Designing a minibinder against a nucleotidyltransferase substrate binding protein

The target is a nucleotidyltransferase substrate binding protein from Pseudomonadota, possibly one domain of it.

Target sequence: MSELIISHLKKAILTLEEALNASLKKPEDKLYRDATIQRFEYTYELSCKMLRRYLSHFSDSPENIKVMTFPELIRAAWKQKLLKSSWNIWYSFRDARNKSNHAYEENLAKQVYVKIPKFLEEASYLYDQMEKKLQ

The site is mostly helical. It combines nonpolar and aromatic side chains (Ala19, Ala22, Leu31, Tyr32, Ala35, Tyr42) with acidic ones (Asp29, Asp34, Glu41, Glu45) and basic ones (Lys11, Lys25, Arg39, Arg97). The 83-residue binder meets it with its first helix, its third helix and the loop leading into the third.

Starting binder: SREREIRRLTARLLRLLRELRRAHRRGDERRQRRLVAAARRVVARLQRVSGVSATERGFDDAAAFMLHQARAGFEFIGIDPDQ

Backbone model:
């Protein structure tokens, strides 16, 4: 009998929050901002991975979950009331994740960075909803 | 200076960790192994130059911040950060 463990996502969310708080105290320090953006990348990717594992864990048809595209995945999460706001806000996080590949450009780094506070709220809610069900 | 060396190592470590995650996504195991080895060498150098132990907490110090970043990056891809 397999057990789903999502505690790595909690740790990633907590460390992203700590990094963001430290970066905000040093707003001119681009190394702190870049590191915070990288933690956002990790946490976003881990959020999507854990969500897919969560849905598969409770599904009668895990193979269907395995092949879901991102739109299908996040919409399924919304229908199960796992999302705090709406499914389309997660599209903005995917856009930010894609832009982070070019965060060496100042304007793109700023566009990604400003999304991180809201991402923390939404990812924390997602984690909490999944954790409640897994307990 | 010591501070300049710490920031240089920090910048290098950030680049290595980003590349490591890319190699992991692509399934490029050989490149992943090389990047892990490189990142571990930079971590070791950063610890020696900064005097920050692997167990210290504190995000006001750039070296402590980056050492936490490296640990998270290794754990994300399933690699023991203490190896």
């Amino acid at each position: 009998m397999s057990e789903l463990i999502i505690s790595h996502l909690k740790k990633a969310i907590l460390t992203l929050e700590e990094a963001l708080n430290a970066s905000l105290k040093k707003p001119e320090d681009k190394l702190y901002r870049d590191a915070t953006i990288q933690r956002f990348e990790y946490t976003y990717e881990l959020s999507c991975k854990m969500l897919r594992r969560y849905l598969s864990h409770f599904s009668d048809s895990p193979e269907n979950i395995k092949v879901m595209t991102f739109p299908e995945l996040i919409r399924a999460a919304w229908k199960q009331k796992l999302l705090k706001s709406s499914w389309n806000i997660w599209y903005s996080f995917r856009d930010a994740r894609n832009k982070s590949n070019h965060a060496y450009e100042e304007n793109l780094a700023k566009q990604v960075y400003v999304k991180i506070p809201k991402f923390l709220e939404e990812a924390s809610y997602l984690y909490d909803q999944m954790e409640k069900k897994l307990q | 200076s010591r501070e300049r060396e710490i920031r240089r190592l920090t910048a290098r470590l950030l680049r290595l960790l980003r590349e490591l995650r890319r190699a992991h996504r692509r399934g490029d195991e050989r490149r992943q192994r090389r990047l892990v080895a490189a990142a571990r060498r930079v971590v070791a150098r950063l610890q020696r130059v900064s005097g920050v132990s692997a167990t210290e907490r504190g995000f006001d110090d750039a070296a402590a911040f980056m050492l936490h970043q490296a640990r998270a990056g290794f754990e994300f891809i399933g690699i023991d950060p203490d190896q």

All structures and binding outcomes here are computer predictions, not measurements. Each trial mutates the baseline, meaning the best binder so far, and is compared with it.

Q: The first trial puts leucine in place of Ala11, a first-helix residue that only grazes the target's Leu31. Does this raise, lower or preserve predicted binding?

A: It raises it, and the variant becomes the baseline. Leu11 packs against the target's Leu31. The longer nonpolar side chain probably closes a small gap in this setting.

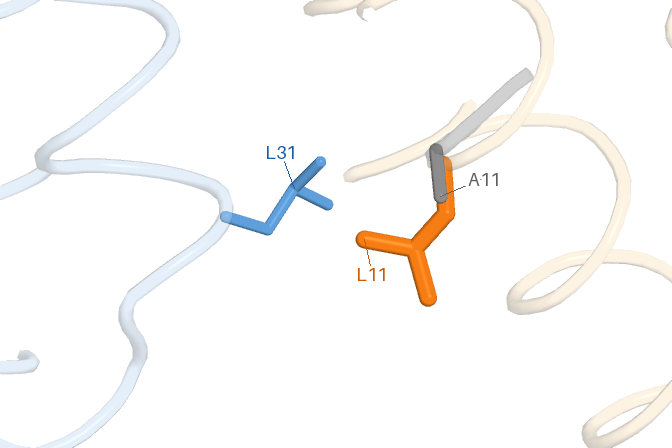
Leucine in place of Ala11 near the target's Leu31, with the old side chain gray, the new one orange and target residues blue. The close-ups each come from a single predicted structure, whose polar contacts are dashed; the text follows the consensus of the predictions, so the two can differ.

Q: Asp60, in the binder's loop, makes backbone hydrogen bonds with the target's Lys26 and Tyr32. With tyrosine in its place, would the modelled binder hold on more firmly?

A: No, far less firmly, and the baseline stays. The variant has no reliable bound position, so its contacts cannot be read. A bulky, uncharged ring may suit this loop poorly, lying as it does near the target's lysines.

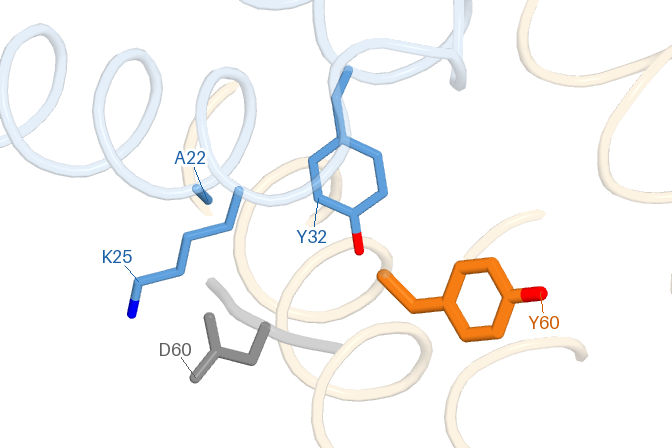
Tyrosine in place of Asp60, laid onto the earlier pose, with the target's Ala22, Lys25 and Tyr32.

Q: Phe65, in the third helix, rests on the target's Ala19, Tyr32 and Ala35 and has a backbone hydrogen bond with Arg39. Is glutamine in its place predicted to be affinity-enhancing, affinity-reducing or neutral?

A: Strongly affinity-reducing, so it is dropped. Of those partners, Gln65 keeps only Tyr32, and shifts elsewhere do not compensate. A flexible polar side chain likely cannot cover this nonpolar patch as the ring does.

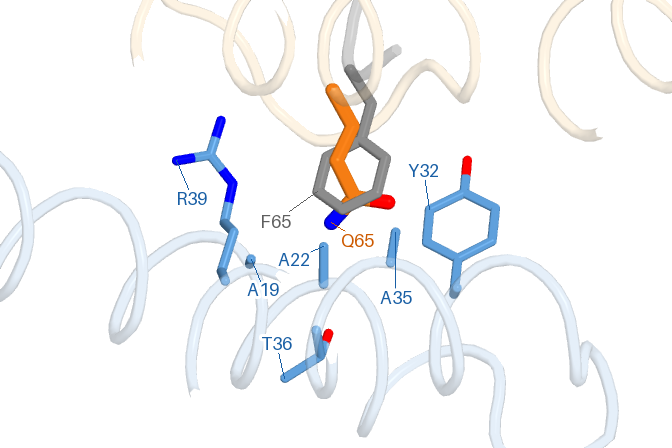
Glutamine in place of Phe65, with target residues including Ala19, Tyr32, Ala35 and Arg39.

Q: Leu14, in the first helix, packs against the target's Asp34, Ala35 and Gln38, with a backbone hydrogen bond to Gln38. With valine in its place, would the binder lose grip in the model?

A: Yes, its predicted grip would loosen greatly, and Leu14 stays. Val14 keeps the hydrogen bond but packs only on the target's Leu31, and the binder's Phe65 and Phe76 each lose a contact. Valine seems unable to reach the surface that leucine covers.

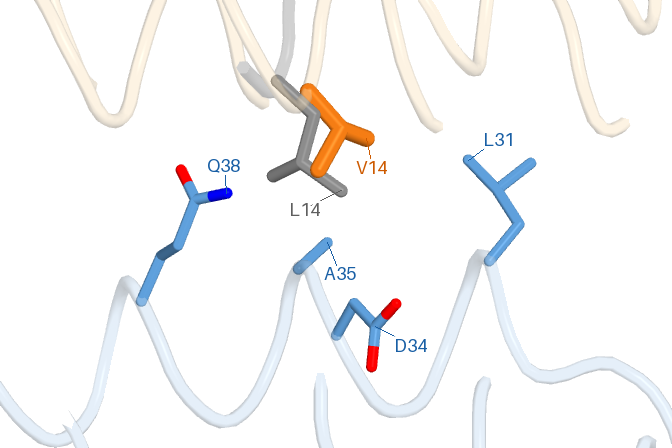
Valine in place of Leu14, with the target's Leu31, Asp34, Ala35 and Gln38.

Q: The next trial puts tyrosine in place of the same Leu14, which lies on the target's Asp34, Ala35 and Gln38. Is that favourable or unfavourable for predicted binding?

A: Unfavourable, though less so than valine, and the baseline stands. Tyr14 reaches all three residues and Leu31 too, but the hydrogen bond to Gln38 disappears and the binder's Thr10 leaves Leu31. The ring may fit only by displacing its surroundings.

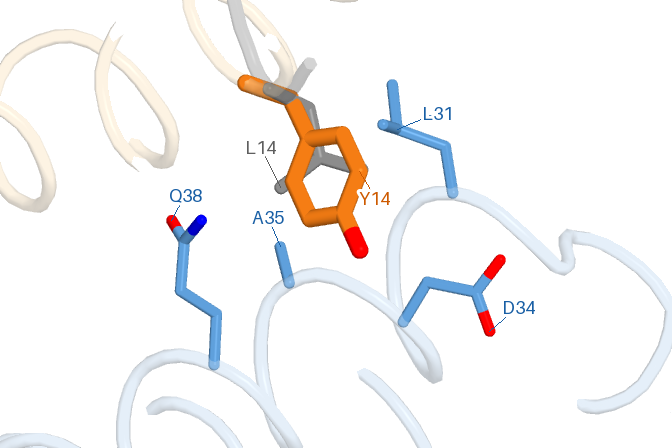
Tyrosine in place of Leu14, with the target's Leu31, Asp34, Ala35 and Gln38.

Q: Arg7, in the first helix, forms a salt bridge with the target's Asp29 and packs on Leu31. Phe76, in the third, lies against the target's Tyr42 and Glu45. Going by the prediction, would I regret ordering methionine in place of Arg7 together with arginine in place of Phe76?

A: Probably; predicted binding gets far worse, and neither is kept. The model cannot place the binder with any certainty. One mutation removes a charge pair and the other swaps an aromatic ring for a charge, but this trial cannot divide the blame.

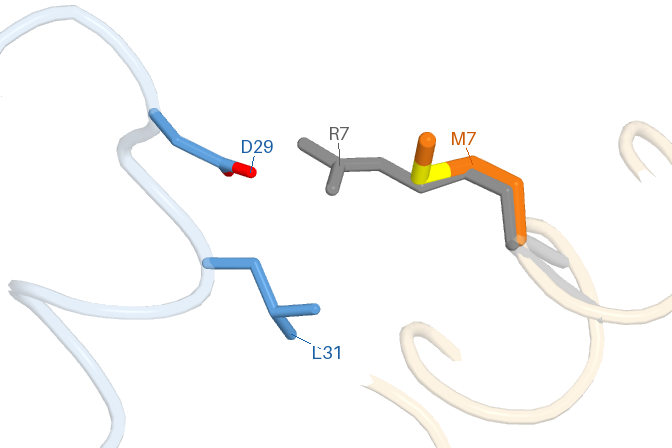
Methionine in place of Arg7, laid onto the earlier pose, with the target's Asp29 and Leu31.

Q: Does isoleucine in place of Leu14, the residue against the target's Asp34, Ala35 and Gln38, raise, lower or preserve predicted binding?

A: It lowers it sharply, so leucine remains. Ile14 retains the backbone hydrogen bond to Gln38 but none of the packing. Isoleucine matches leucine in size yet branches next to the backbone, as valine does, which suggests that shape matters here beyond being nonpolar.

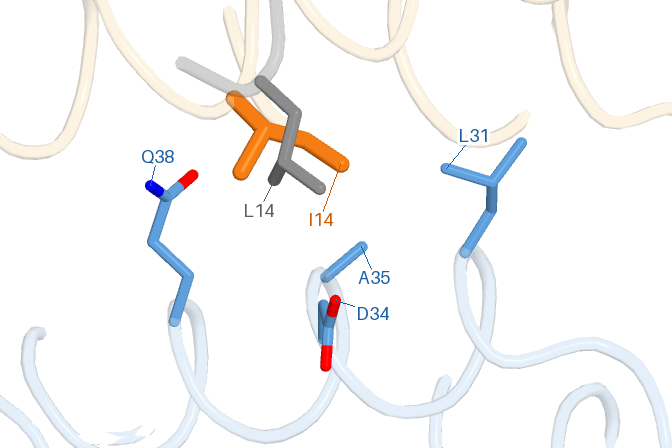
Isoleucine in place of Leu14, with the target's Leu31, Asp34, Ala35 and Gln38.

Q: With valine in place of Phe65, whose ring covers the target's Ala19, Tyr32 and Ala35, would the modelled binder hold on more firmly?

A: No, much less firmly, and the mutation is discarded. Val65 touches only Tyr32, while the binder's Leu11 and Phe76 lose contacts with the target's Leu31 and Glu45, respectively. Taken with glutamine, this suggests that the patch needs a broad nonpolar side chain.

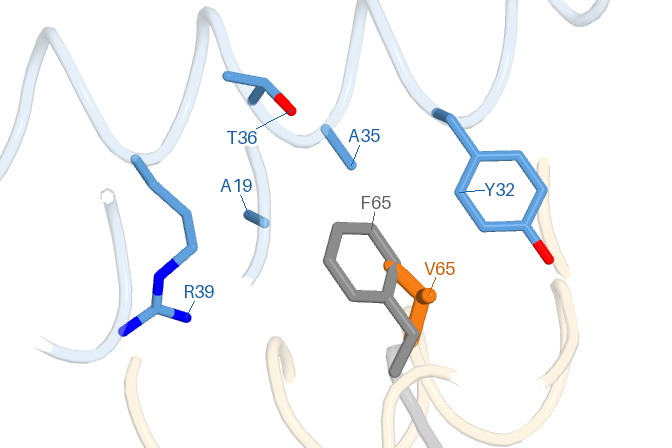
Valine in place of Phe65, with target residues including Ala19, Tyr32 and Ala35.

Q: Arg18, in the first helix, packs on the target's Gln38, pairs with Glu41 and hydrogen-bonds to the backbone of Ser100. Is lysine in place of Arg18, combined with valine in place of Phe65 on its nonpolar patch, predicted to be affinity-enhancing, affinity-reducing or neutral?

A: Affinity-reducing, and the baseline is unchanged. Lys18 keeps both polar links but leaves Gln38, and Val65 again reaches only Tyr32. The missing ring is the likely cause, given valine's result alone. The contacts do not explain why the pair suffers less.

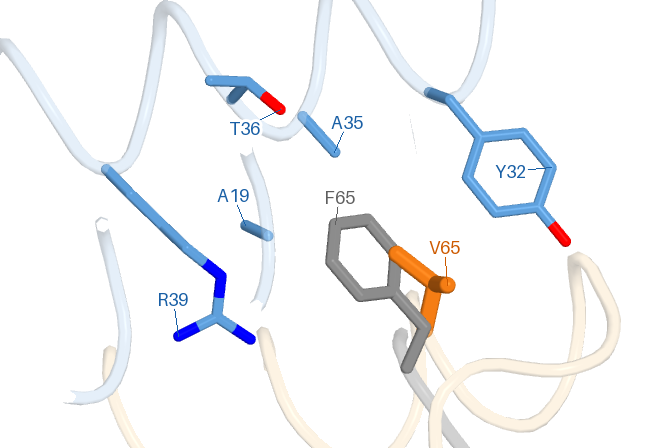
Valine in place of Phe65 in the double variant, with target residues including Ala19, Tyr32 and Ala35.

Q: This trial combines methionine in place of Arg7 with lysine in place of Arg18. The old residues form salt bridges with the target's Asp29 and Glu41, respectively. Would the binder lose grip in the model?

A: No, its predicted grip stays about the same, and the baseline is retained. Met7 has no lasting contact and Lys18 keeps only the bond to the target's Ser100, while the binder's Phe59 gains packing on Ala19 and Ala22. Both salt bridges appear dispensable here. That points toward arginine in place of Phe76 as the trouble earlier, although it is never tested alone.

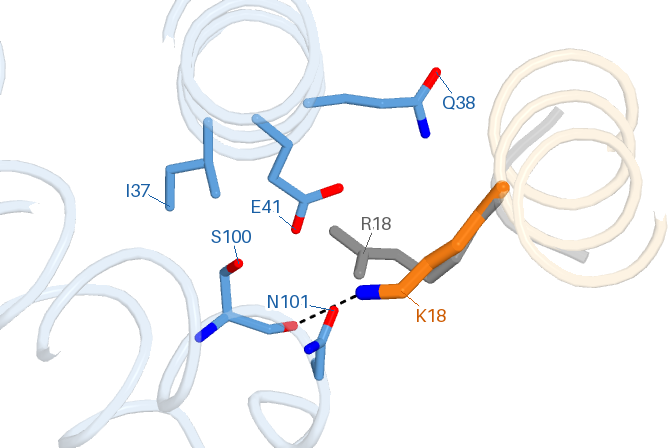
Lysine in place of Arg18, with target residues including Gln38, Glu41 and Ser100.

Q: Thr10, in the first helix, packs against the target's Leu31. Is arginine in its place favourable or unfavourable for predicted binding?

A: Highly favourable, and this becomes the baseline. Arg10 keeps the packing and adds a salt bridge to the target's Asp29, probably because its long stem can lie along the leucine while its charged tip reaches the acid. The binder's Asp60 also pairs with the target's Lys25, though Arg18 and Arg25 lose their bridges to Glu41 and Glu45.

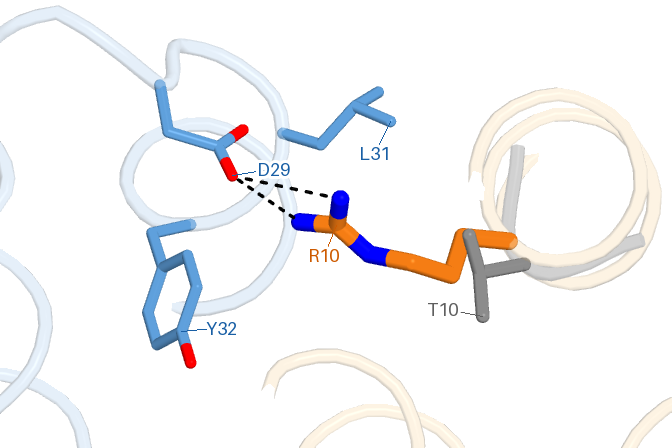
Arginine in place of Thr10, with the target's Asp29, Leu31 and Tyr32.

Q: Arg21, in the first helix, pairs with the target's Glu41 and Glu45, packs on Tyr42 and sits near the similarly charged Arg97. His68, in the third, packs on the target's Thr15 and hydrogen-bonds to Arg39. Going by the prediction, would I regret ordering asparagine in place of both?

A: No, predicted binding improves, and both mutations join the baseline. Asn21 only brushes the target, giving up the salt bridges but also the like-charge encounter. Asn68 leaves Thr15 and adds a backbone hydrogen bond to its existing link with Arg39, and the binder's Asp61 gains one with Tyr32. Less repulsion or better hydrogen bonding could be responsible, and neither mutation can be credited alone.

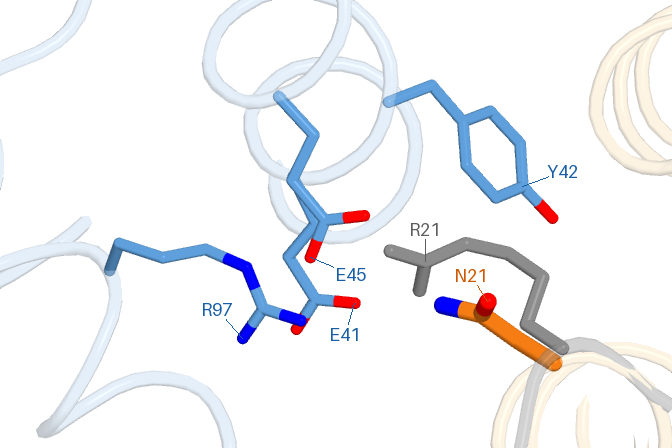
Asparagine in place of Arg21, with the target's Glu41, Tyr42, Glu45 and Arg97.

Q: Does tyrosine in place of Arg10, which pairs with the target's Asp29 and packs on Leu31, raise, lower or preserve predicted binding?

A: It lowers it greatly, so Arg10 stays. Tyr10 packs on Leu31 without a salt bridge, and the binder's Phe59 and Asp60 lose their backbone hydrogen bonds with the target's Tyr32. Threonine and tyrosine both supply packing, so arginine's advantage probably lies in its charge and reach.

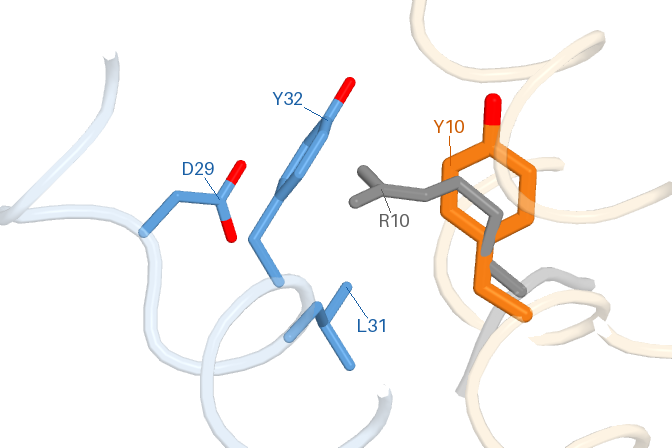
Tyrosine in place of Arg10, with the target's Asp29, Leu31 and Tyr32.

Q: With alanine back in place of Leu11, which packs on the target's Leu31, would the modelled binder hold on more firmly?

A: No, about as firmly as before, and the baseline keeps leucine. Ala11 now manages to pack on Leu31 too. Leucine's earlier benefit seems to depend on context, perhaps fading once Arg10 secures this region.

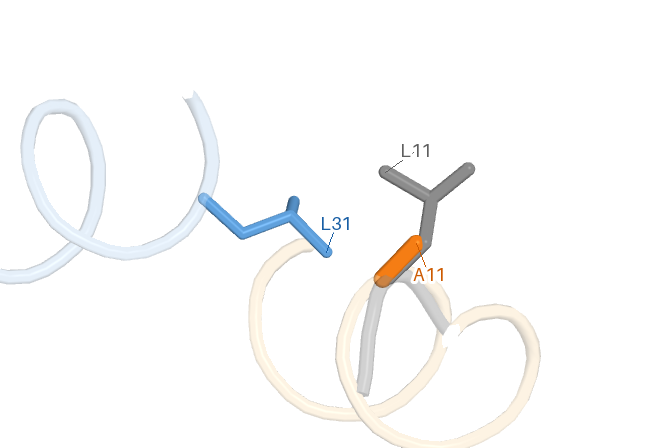
Alanine in place of Leu11, with the target's Leu31.

Q: Asn21 skims the target's Glu41, Tyr42 and Arg97. Phe59, in the loop, packs on the target's Glu18 and Ala19 and has a backbone hydrogen bond with Tyr32. Is tyrosine in place of both predicted to be affinity-enhancing, affinity-reducing or neutral?

A: Neutral, and neither is adopted. Tyr21 packs on Glu41, Tyr42 and Glu45 and hydrogen-bonds to Glu45. Tyr59 keeps the old contacts, adding packing on Ala22 and a hydrogen bond to Arg39. Why these additions bring no gain is unclear from the contacts.

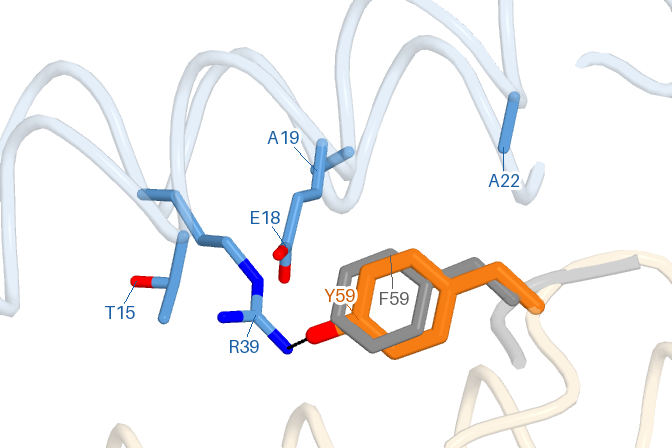
Tyrosine in place of Phe59, with target residues including Glu18, Ala19, Ala22 and Arg39.

Q: With threonine in place of Leu11, which rests against the target's Leu31, would the binder lose grip in the model?

A: No, its predicted grip is about the same, and the baseline holds. Thr11 makes only glancing contact with Leu31, further suggesting that this position contributes little in the present design.

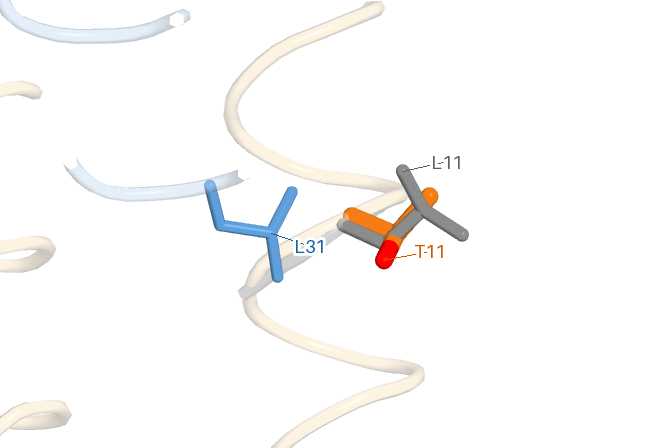
Threonine in place of Leu11, with the target's Leu31.

The best design overall has arginine in place of Thr10, leucine in place of Ala11, and asparagine in place of both Arg21 and His68. It is predicted to bind far better than the starting binder, with a confidently modelled interface.

Final binder: SREREIRRLRLRLLRLLRELNRAHRRGDERRQRRLVAAARRVVARLQRVSGVSATERGFDDAAAFMLNQARAGFEFIGIDPDQ

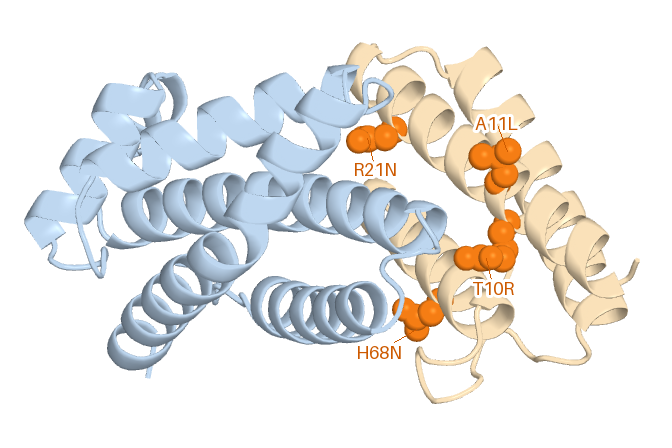
The whole final complex, with the target pale blue, the binder pale orange and side chains that differ from the start as orange spheres.

For this target, the predictions favour a broad aromatic ring at binder position 65, over the target's Ala19, Ala22, Tyr32 and Ala35, and leucine at 14, against Asp34, Ala35 and Gln38. They favour arginine at 10 to span the target's Leu31 and Asp29, and aspartate at 60, beside Lys25, in a loop that hydrogen-bonds to Tyr32. Asparagines at 21 and 68 are favoured as a pair. The binder's Phe76, on the target's Tyr42, seems worth keeping, while Gln69 and Glu75 make untested polar links to Arg39 and Lys11, respectively. Position 11 is tolerant once the other gains are in place.

The predictions argue against valine, isoleucine or tyrosine at 14, valine or glutamine at 65, tyrosine at 10 or 60 and, less certainly, arginine at 76. They favour a close fit at these few positions over simply adding contacts or salt bridges.